# Mutating an Antibody Fv Against the Copper Chaperone PCu(A)C

The starting design was an antibody Fv whose light chain lay across strands of the copper chaperone PCu(A)C, while its heavy chain made largely polar contacts alongside. All structures and outcomes described here were computed, and none was measured.

Target: MSPFIHRRAALRAGLAFGAALALPQARACEYFADNLRITHPWCKATRPGATSVVVSMMFDQVTRPDRLVGVQTMVAEGAEIGGQLARSTVDFAIPEGGETHLAEHGTYLRLTGLKFPLEVARTYPMVLRFEHGGVVQATLNVDLQRFL

Starting design: VH: DVQLQESGPSLVKPSQTLSLTCSVTGDSITRKSWSWIRKFPGNRLEYMGYVYDRGSAYYNPSLKSRISITRDTSKNQYYLDLNSVTTEDTATYYCANRDLEYWGQGTLVTVSA VL: DIVLTQSPATLSVTPGNSVSLSCRASQSVGMLLHWYQQKSHESPRLLIKFAFFRESGIPSRFSGSGSGTDFTLSINSVETEDFGMYFCQQPKIKNTTFGGGTKLEIK

In silico complex, binder last:
Amino acid sequence: MSPFIHRRAALRAGLAFGAALALPQARACEYFADNLRITHPWCKATRPGATSVVVSMMFDQVTRPDRLVGVQTMVAEGAEIGGQLARSTVDFAIPEGGETHLAEHGTYLRLTGLKFPLEVARTYPMVLRFEHGGVVQATLNVDLQRFL
Amino acid sequence: DVQLQESGPSLVKPSQTLSLTCSVTGDSITRKSWSWIRKFPGNRLEYMGYVYDRGSAYYNPSLKSRISITRDTSKNQYYLDLNSVTTEDTATYYCANRDLEYWGQGTLVTVSA
Amino acid sequence: DIVLTQSPATLSVTPGNSVSLSCRASQSVGMLLHWYQQKSHESPRLLIKFAFFRESGIPSRFSGSGSGTDFTLSINSVETEDFGMYFCQQPKIKNTTFGGGTKLEIK
């Protein structure tokens, strides 16, 4: 039984979550590639008519240099890198060692061609593909803007 | 565009080493990871392993000490060596990138006396 | 290892009809499942990646569905060029496995 099957595209986190939402800044959202950890893929809820959204996440425990080379999700037609190192495709270097961030105020991931609104407190499946770390089944969390 | 081409012997005797070459054009082999896959006469596919940067490799545990995947970056080629073959190693061998998006044409290798 | 079981082993169809091919995983793979086509004397061709995403150049009559353990490749209005073998694959790094295949043949 998946923890999100009762919470599938319906309002997951759903019901049980009133008080639990005060906890989401905890690490429920960590994922492991072969050579690195991904923490907390998240975005803001979209406004009506939005066609794109910025996705933030952090990479650490990086035991060899890698690259994020693909993102796949049912909520969007495509993805790109925006901000300071903008690219029309997903291609983002992750150095060995410390922490590397995709975040709104620097270099970020942008999902493009959104197929439907991304709703507060919902989660959506997202696959991350790394040049060396392989493919990782992760979850995109939609947070309230004020929790940022 | 990336192209892959297998080459090597089509017939190998039991107990010998099967050695194949994959020539890669259209990209540097240092930019990606590269794999070998084989298809047995019953249409069963087996992922054999891959080589990645600095020449490190991953091998399918079922092939353990028999397999070696190496590369030569100056020739833009990578290689399969499979030791101590038996008739059960008769298969079509394919090279491909690690994520199996681009495949070579395949080469049939028969192991028989 | 994750075992992928494809069914049926052989599927006979008259061109113009639609078919569905099944792949079942021995444990959940989320959406991490790919579909390949292999025609006689050709190499495998990636059709669908991550359960749903049709590769560039693949006709829209091919579609994928499912998640977790049960996956389906659908071919709407089969054409004569579609006959051949179909394989599912789960791409977990260092644990990649394939299904046993479904042969799609003319009825």
């Amino acid at each position: 039984m998946s923890p999100f099957i009762h919470r599938r595209a319906a309002l997951r986190a759903g019901l049980a979550f009133g008080a639990a939402l005060a906890l989401p800044q905890a690490r429920a959202c960590e994922y492991f590639a072969d050579n690195l950890r991904i923490t907390h893929p998240w975005c803001k809820a979209t406004r009506p008519g939005a066609t794109s959204v910025v996705v933030s996440m952090m990479f650490d425990q990086v035991t060899r240099p890698d690259r994020l080379v693909g993102v796949q999700t049912m909520v969007a037609e495509g993805a790109e890198i925006g901000g300071q190192l903008a690219r029309s495709t997903v291609d983002f270097a992750i150095p060995e060692g410390g922490e590397t961030h995709l975040a709104e105020h620097g270099t970020y991931l942008r999902l493009t061609g959104l197929k439907f609104p991304l709703e507060v407190a919902r989660t959506y499946p997202m696959v991350l593909r790394f040049e060396h770390g392989g493919v990782v089944q992760a979850t995109l969390n939609v947070d309230l803007q004020r929790f940022l | 565009d990336v192209q892959l081409q297998e080459s090597g012997p089509s017939l190998v005797k039991p107990s010998q080493t099967l050695s194949l070459t994959c020539s890669v054009t259209g990209d540097s082999i240092t930019r990606k990871s590269w794999s070998w896959i084989r298809k047995f006469p019953g249409n069963r596919l087996e992922y054999m392993g891959y080589v990645y940067d600095r020449g490190s490799a991953y091998y399918n545990p079922s092939l353990k000490s028999r397999i070696s995947i190496t590369r030569d970056t100056s020739k833009n080629q990578y290689y399969l060596d499979l030791n101590s073959v038996t008739t059960e190693d008769t298969a079509t061998y394919y090279c491909a990138n690690r994520d199996l998006e681009y495949w070579g044409q395949g080469t049939l290798v028969t192991v028989s006396a | 290892d994750i075992v992928l079981t494809q069914s049926p082993a052989t599927l006979s169809v008259t061109p113009g009809n639609s078919v569905s091919l099944s792949c079942r995983a021995s444990q959940s793979v989320g959406m991490l499942l790919h579909w390949y086509q292999q025609k006689s004397h050709e190499s495998p061709r990636l059709l669908i990646k991550f359960a749903f995403f049709r590769e560039s150049g693949i006709p829209s009559r091919f579609s994928g569905s499912g998640s977790g353990t049960d996956f389906t490749l659908s071919i709407n209005s089969v054409e004569t060029e579609d006959f051949g073998m179909y394989f599912c694959q789960q791409p977990k790094i260092k644990n990649t496995t394939f299904g046993g295949g479904t042969k799609l043949e003319i009825k």

Numbering is sequential along each chain, and antibody residues are marked heavy or light. Light Met31, Leu32, Phe50 and Pro91 covered a patch around target Val127, Val135 and Gln137. Heavy Asp53, heavy Asp99 and light Lys94 formed salt bridges with target Arg64, Arg129 and Asp34, respectively. Each mutation was made on the running best, initially this design.

## 1. Light Gly30 to Arg

For light Gly30 to Arg, the model expected binding to fall sharply. The CDR-L1 glycine had only grazed target Gln137, and the variant could not be placed reliably. A long, charged side chain may have fitted poorly there.

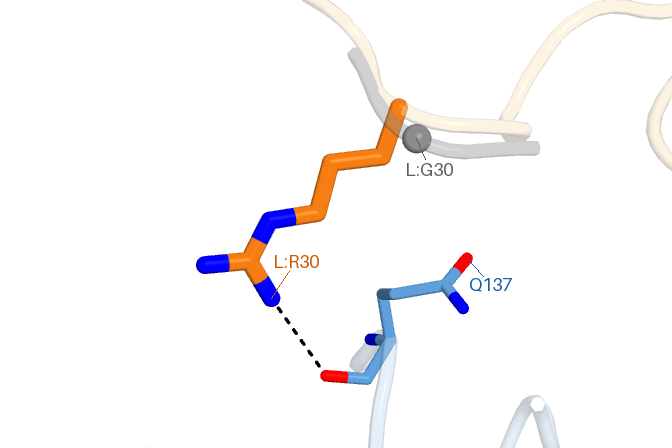
Light Gly30 to Arg beside target Gln137, with the old residue gray, the new orange and the target blue. Each close-up shows one of several predicted models, with close polar atoms joined by dashes; some don't hold up in repeat predictions, and the text doesn't count them.

## 2. Light Pro91 to Val

Introducing valine for light Pro91 was predicted to lower binding greatly. The CDR-L3 proline had rested against target Val135, and no dependable pose remained. Since valine is also nonpolar, the proline ring may have mattered for its shape or its restraint of the loop.

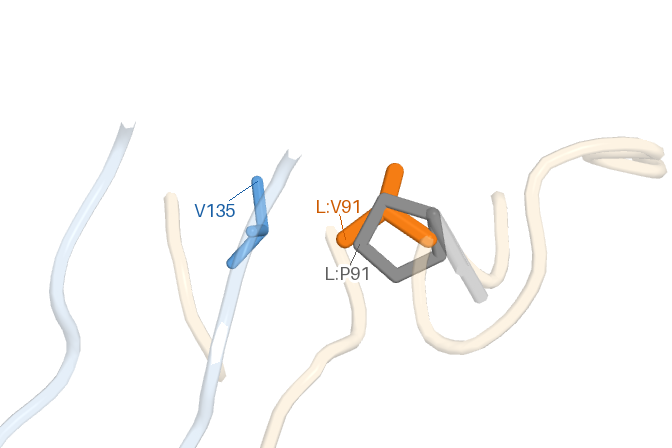
Light Pro91 to Val beside target Val135.

## 3. Heavy Asp99 to Arg

Judged against the running best, the heavy Asp99 to Arg variant had a far looser predicted hold. The CDR-H3 aspartate had paired with target Arg129. Reversing its charge probably introduced repulsion, although the resulting pose was uncertain.

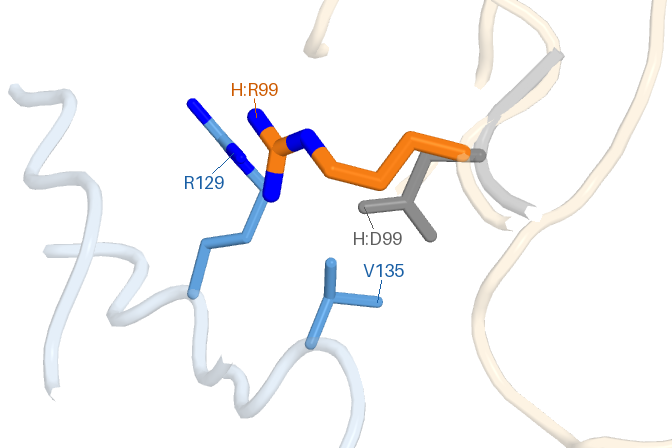
Heavy Asp99 to Arg, laid onto the earlier pose, with target Arg129 and Val135.

## 4. Light Leu32 to Lys

Light Leu32 to Lys was modeled next, and it appeared to impair binding severely. The CDR-L1 leucine had nestled against target Val127, Val135 and Gln137. The lysine variant found no convincing placement, plausibly because burying a charge against valines is costly.

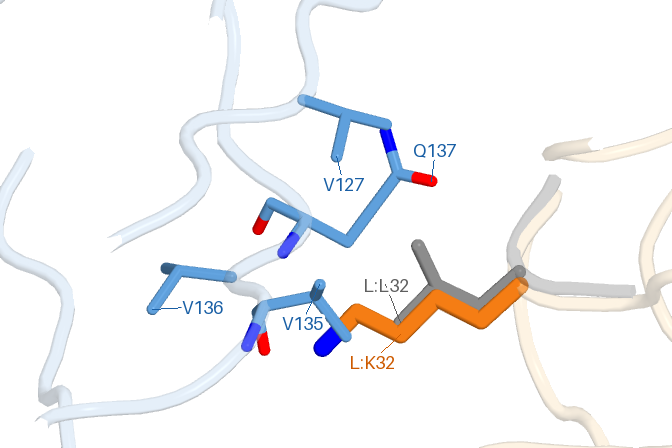
Light Leu32 to Lys, laid onto the earlier pose, with target Val127, Val135 and Gln137.

## 5. Heavy Asp99 to Lys

Heavy Asp99 to Lys was a large loss for predicted binding. Like arginine, lysine replaced the acidic partner of target Arg129 with a positive charge and left the pose unresolved. The agreement pointed to charge as the likely cause.

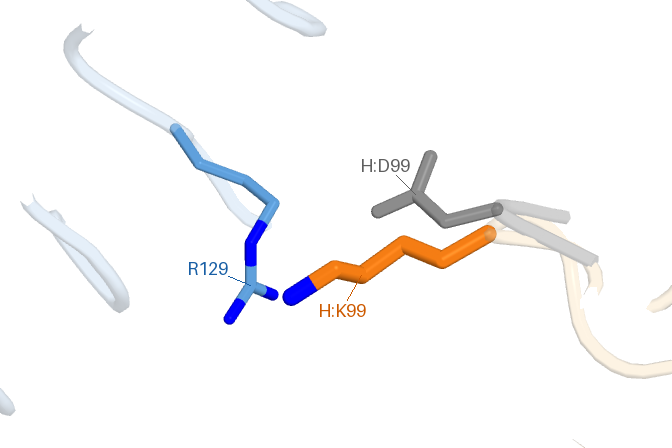
Heavy Asp99 to Lys, laid onto the earlier pose, with target Arg129.

## 6. Light Phe53 to Leu

The light Phe53 to Leu variant showed greatly reduced binding in the model. The CDR-L2 ring had spanned target Gln72, Thr73 and Met74. Leucine gave no trustworthy pose, suggesting that a smaller hydrophobic group could not replace the broad aromatic face.

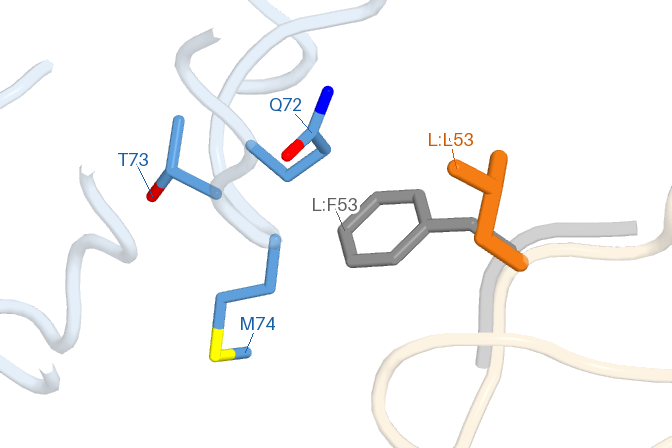
Light Phe53 to Leu with target Gln72, Thr73 and Met74.

## 7. Light Phe52 to Ala

For light Phe52 to Ala, the model expected a steep fall in binding. This neighboring ring had leaned on target Met74. Trimming it to a methyl group left the docking uncertain, perhaps through lost packing or lost support for CDR-L2.

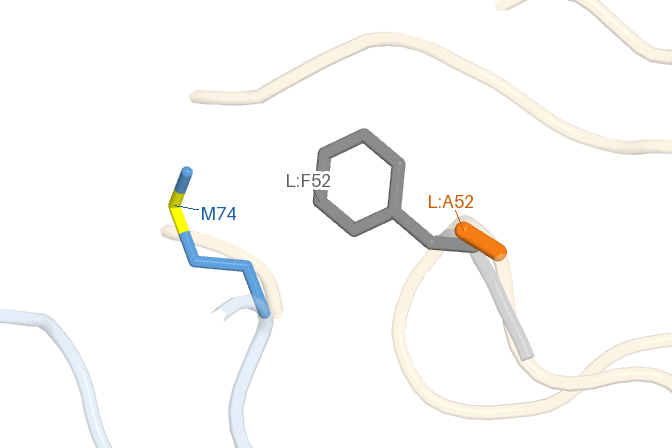
Light Phe52 to Ala beside target Met74.

## 8. Heavy Arg98 to His

Introducing histidine for heavy Arg98 lowered predicted binding drastically. The CDR-H3 arginine had hydrogen-bonded to the backbone of target Phe130 and Glu131. The variant had no reliable pose, possibly because histidine lacked the reach and multiple donors of arginine.

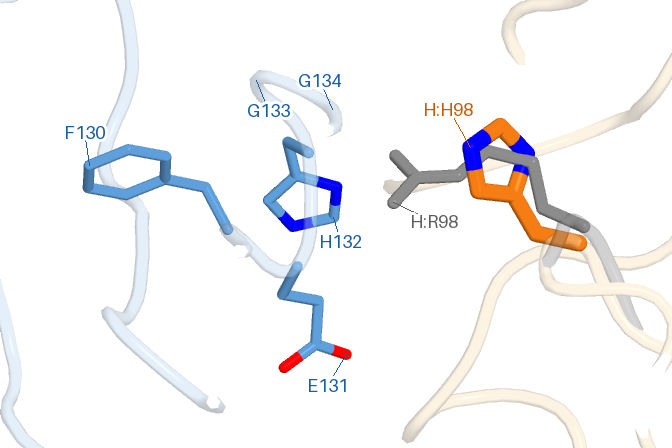
Heavy Arg98 to His, laid onto the earlier pose, with target Phe130 through Gly134.

## 9. Light Ile93 to Asn

The predicted hold of the light Ile93 to Asn variant was about as firm as that of the running best. The CDR-L3 isoleucine had touched target Asp34, Gly133 and Gly134, whereas asparagine made no lasting contact. Heavy Arg98 lost its bond to target Phe130 but took over the salt bridge to target Asp34 from light Lys94, which may have compensated. The starting design remained the running best.

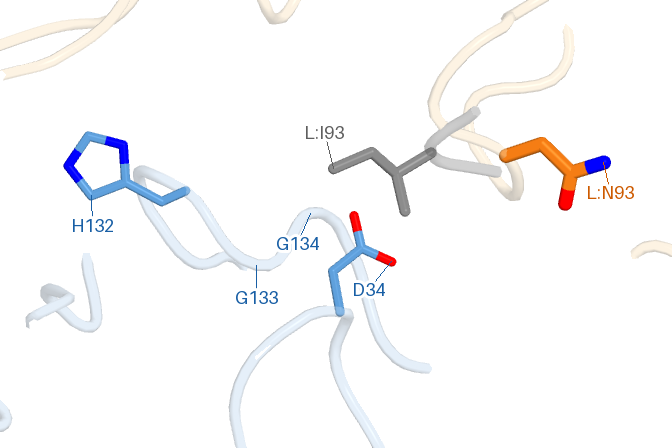
Light Ile93 to Asn with target Asp34, His132, Gly133 and Gly134.

## 10. Heavy Asp99 to Tyr

When heavy Asp99 to Tyr was modeled, it appeared to enhance binding. In place of the salt bridge, tyrosine lay against target Arg129, Gly134 and Val135 and hydrogen-bonded to the backbone of target Phe130 and Gly134. A negative charge was thus dispensable, and a ring with a polar tip apparently offered more.

Elsewhere, the backbone of heavy Arg31 bonded to target Arg67, heavy Tyr52 reached target His132, and light Lys49 no longer sat near the like charge of target Arg129. Heavy Arg98 lost its bond to target Phe130, and light Phe52 left target Met74. This design became the running best.

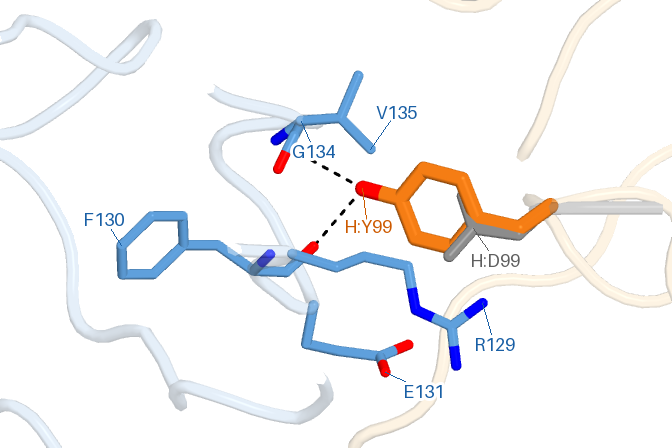
Heavy Asp99 to Tyr, with the old binder laid onto the new pose, beside target Arg129, Phe130, Gly134 and Val135.

## 11. Light Phe53 to Met

Light Phe53 to Met was a major loss for predicted binding. Methionine kept contact with target Gln72 but gave up Thr73 and Met74, and light Pro91 left target Val135. Light Phe52 regained target Met74 and light Lys94 regained its salt bridge, evidently without making up the difference. As with leucine, the missing ring seemed responsible.

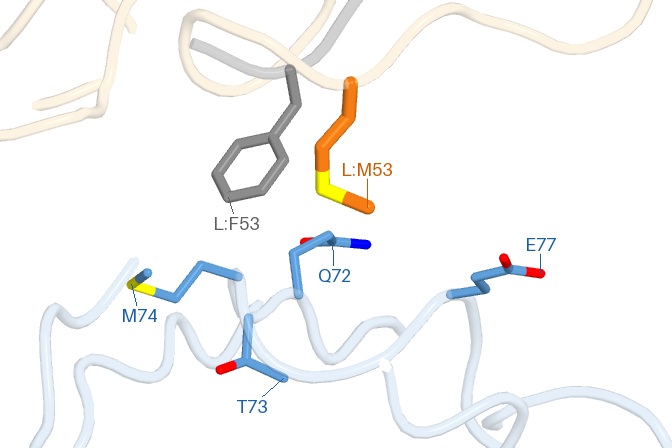
Light Phe53 to Met with target Gln72, Thr73 and Met74.

## 12. Light Gly30 to Leu

The light Gly30 to Leu variant showed improved computed binding. Leucine settled against target Gln137, which glycine had scarcely reached. Arginine's earlier failure may therefore have reflected charge or length more than a need for glycine, although it was tested before heavy Tyr99 was present. This design, carrying heavy Tyr99 and light Leu30, became the running best.

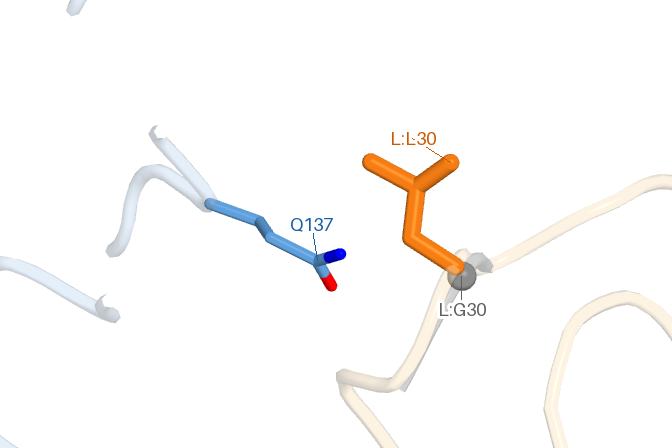
Light Gly30 to Leu beside target Gln137.

## 13. Heavy Tyr99 to Arg

For heavy Tyr99 to Arg, the model expected binding to drop steeply. The mutation removed the ring that lay along target Arg129 and bonded to the nearby backbone, and no credible pose emerged. Once again, a positive charge seemed ill suited to this position.

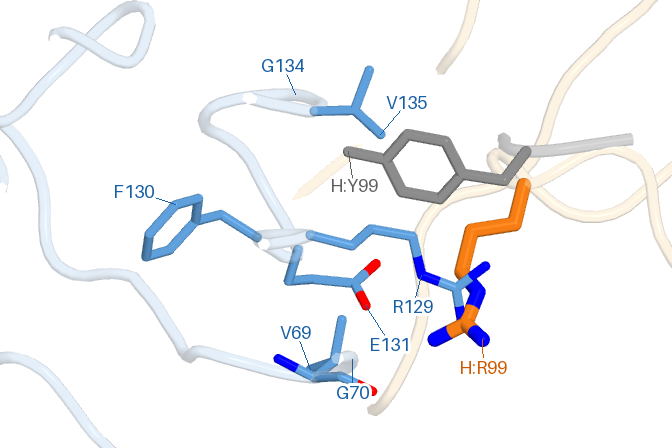
Heavy Tyr99 to Arg, laid onto the earlier pose, with target Arg129, Phe130, Gly134 and Val135.

## 14. Light Lys94 to Tyr

Introducing tyrosine for light Lys94 was predicted to weaken binding greatly. The lysine had rested against target Asp34, which tyrosine only brushed. Lost charge attraction may have contributed, but the running best had no salt bridge there, and the contacts did not fully explain so large a drop.

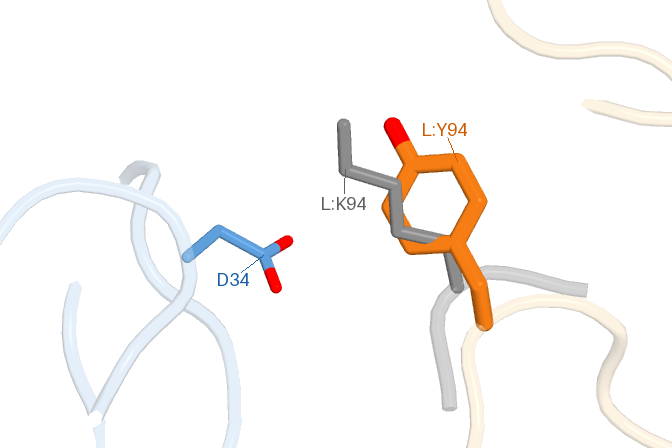
Light Lys94 to Tyr beside target Asp34.

## 15. Light Leu32 to Tyr

Compared with the running best, the light Leu32 to Tyr variant had a much looser modeled hold. Leucine had fitted against target Val127, Val135 and Gln137, whereas tyrosine left the placement in doubt. Together with the lysine result, this suggested a snug site intolerant of added bulk or polarity.

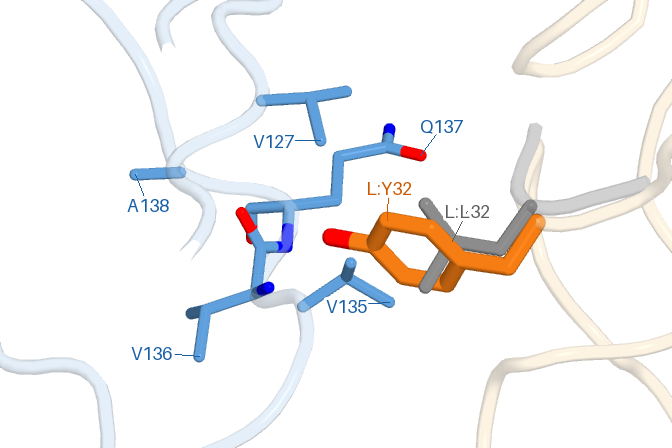
Light Leu32 to Tyr, laid onto the earlier pose, with target Val127, Val135 and Gln137.

## 16. Heavy Arg31 to Leu

As modeled, heavy Arg31 to Leu appeared to leave binding essentially unaffected. This CDR-H1 position bonded to target Arg67 through its own backbone both before and after, which probably explained the tolerance. The mutation was not carried forward.

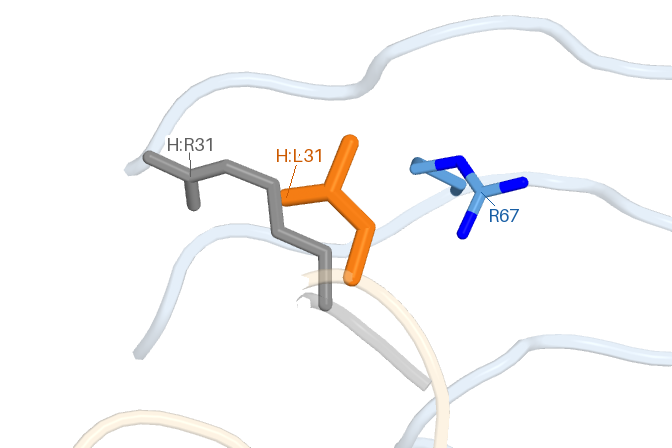
Heavy Arg31 to Leu beside target Arg67.

## The resulting design and the target's preferences

Design 12 was the best overall. It combined heavy Asp99 to Tyr with light Gly30 to Leu, had a confidently modeled interface, and was predicted to bind far better than the start.

Final design: VH: DVQLQESGPSLVKPSQTLSLTCSVTGDSITRKSWSWIRKFPGNRLEYMGYVYDRGSAYYNPSLKSRISITRDTSKNQYYLDLNSVTTEDTATYYCANRYLEYWGQGTLVTVSA VL: DIVLTQSPATLSVTPGNSVSLSCRASQSVLMLLHWYQQKSHESPRLLIKFAFFRESGIPSRFSGSGSGTDFTLSINSVETEDFGMYFCQQPKIKNTTFGGGTKLEIK

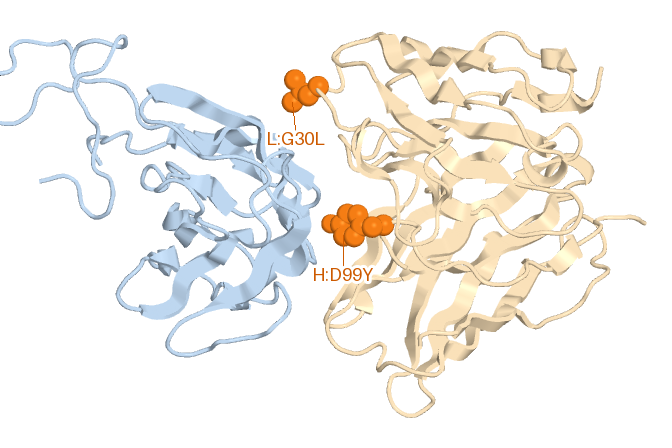
The final complex, with the target pale blue, the binder pale orange, and heavy Tyr99 and light Leu30 as orange spheres.

The predictions favored nonpolar cover over target Val127, Val135 and Gln137, supplied by light Leu30, Met31, Leu32, Phe50 and Pro91. They also favored an aromatic ring at light 53 across target Gln72 to Met74, and tyrosine at heavy 99 to combine packing with hydrogen bonds to the target backbone. Heavy Glu101 provided the final salt bridge to target Arg129, while heavy Lys32 and Ser33 engaged target Glu131.

Heavy Arg98, light Lys94 and light Phe52 each outperformed the one replacement tried, although light Phe52 made no final contact. Heavy 31 and light 93 each tolerated a substitution. The predictions disfavored positive charge at heavy 99, light 30 and light 32, tyrosine at light 32, and loss of the rings at light 53 and 91.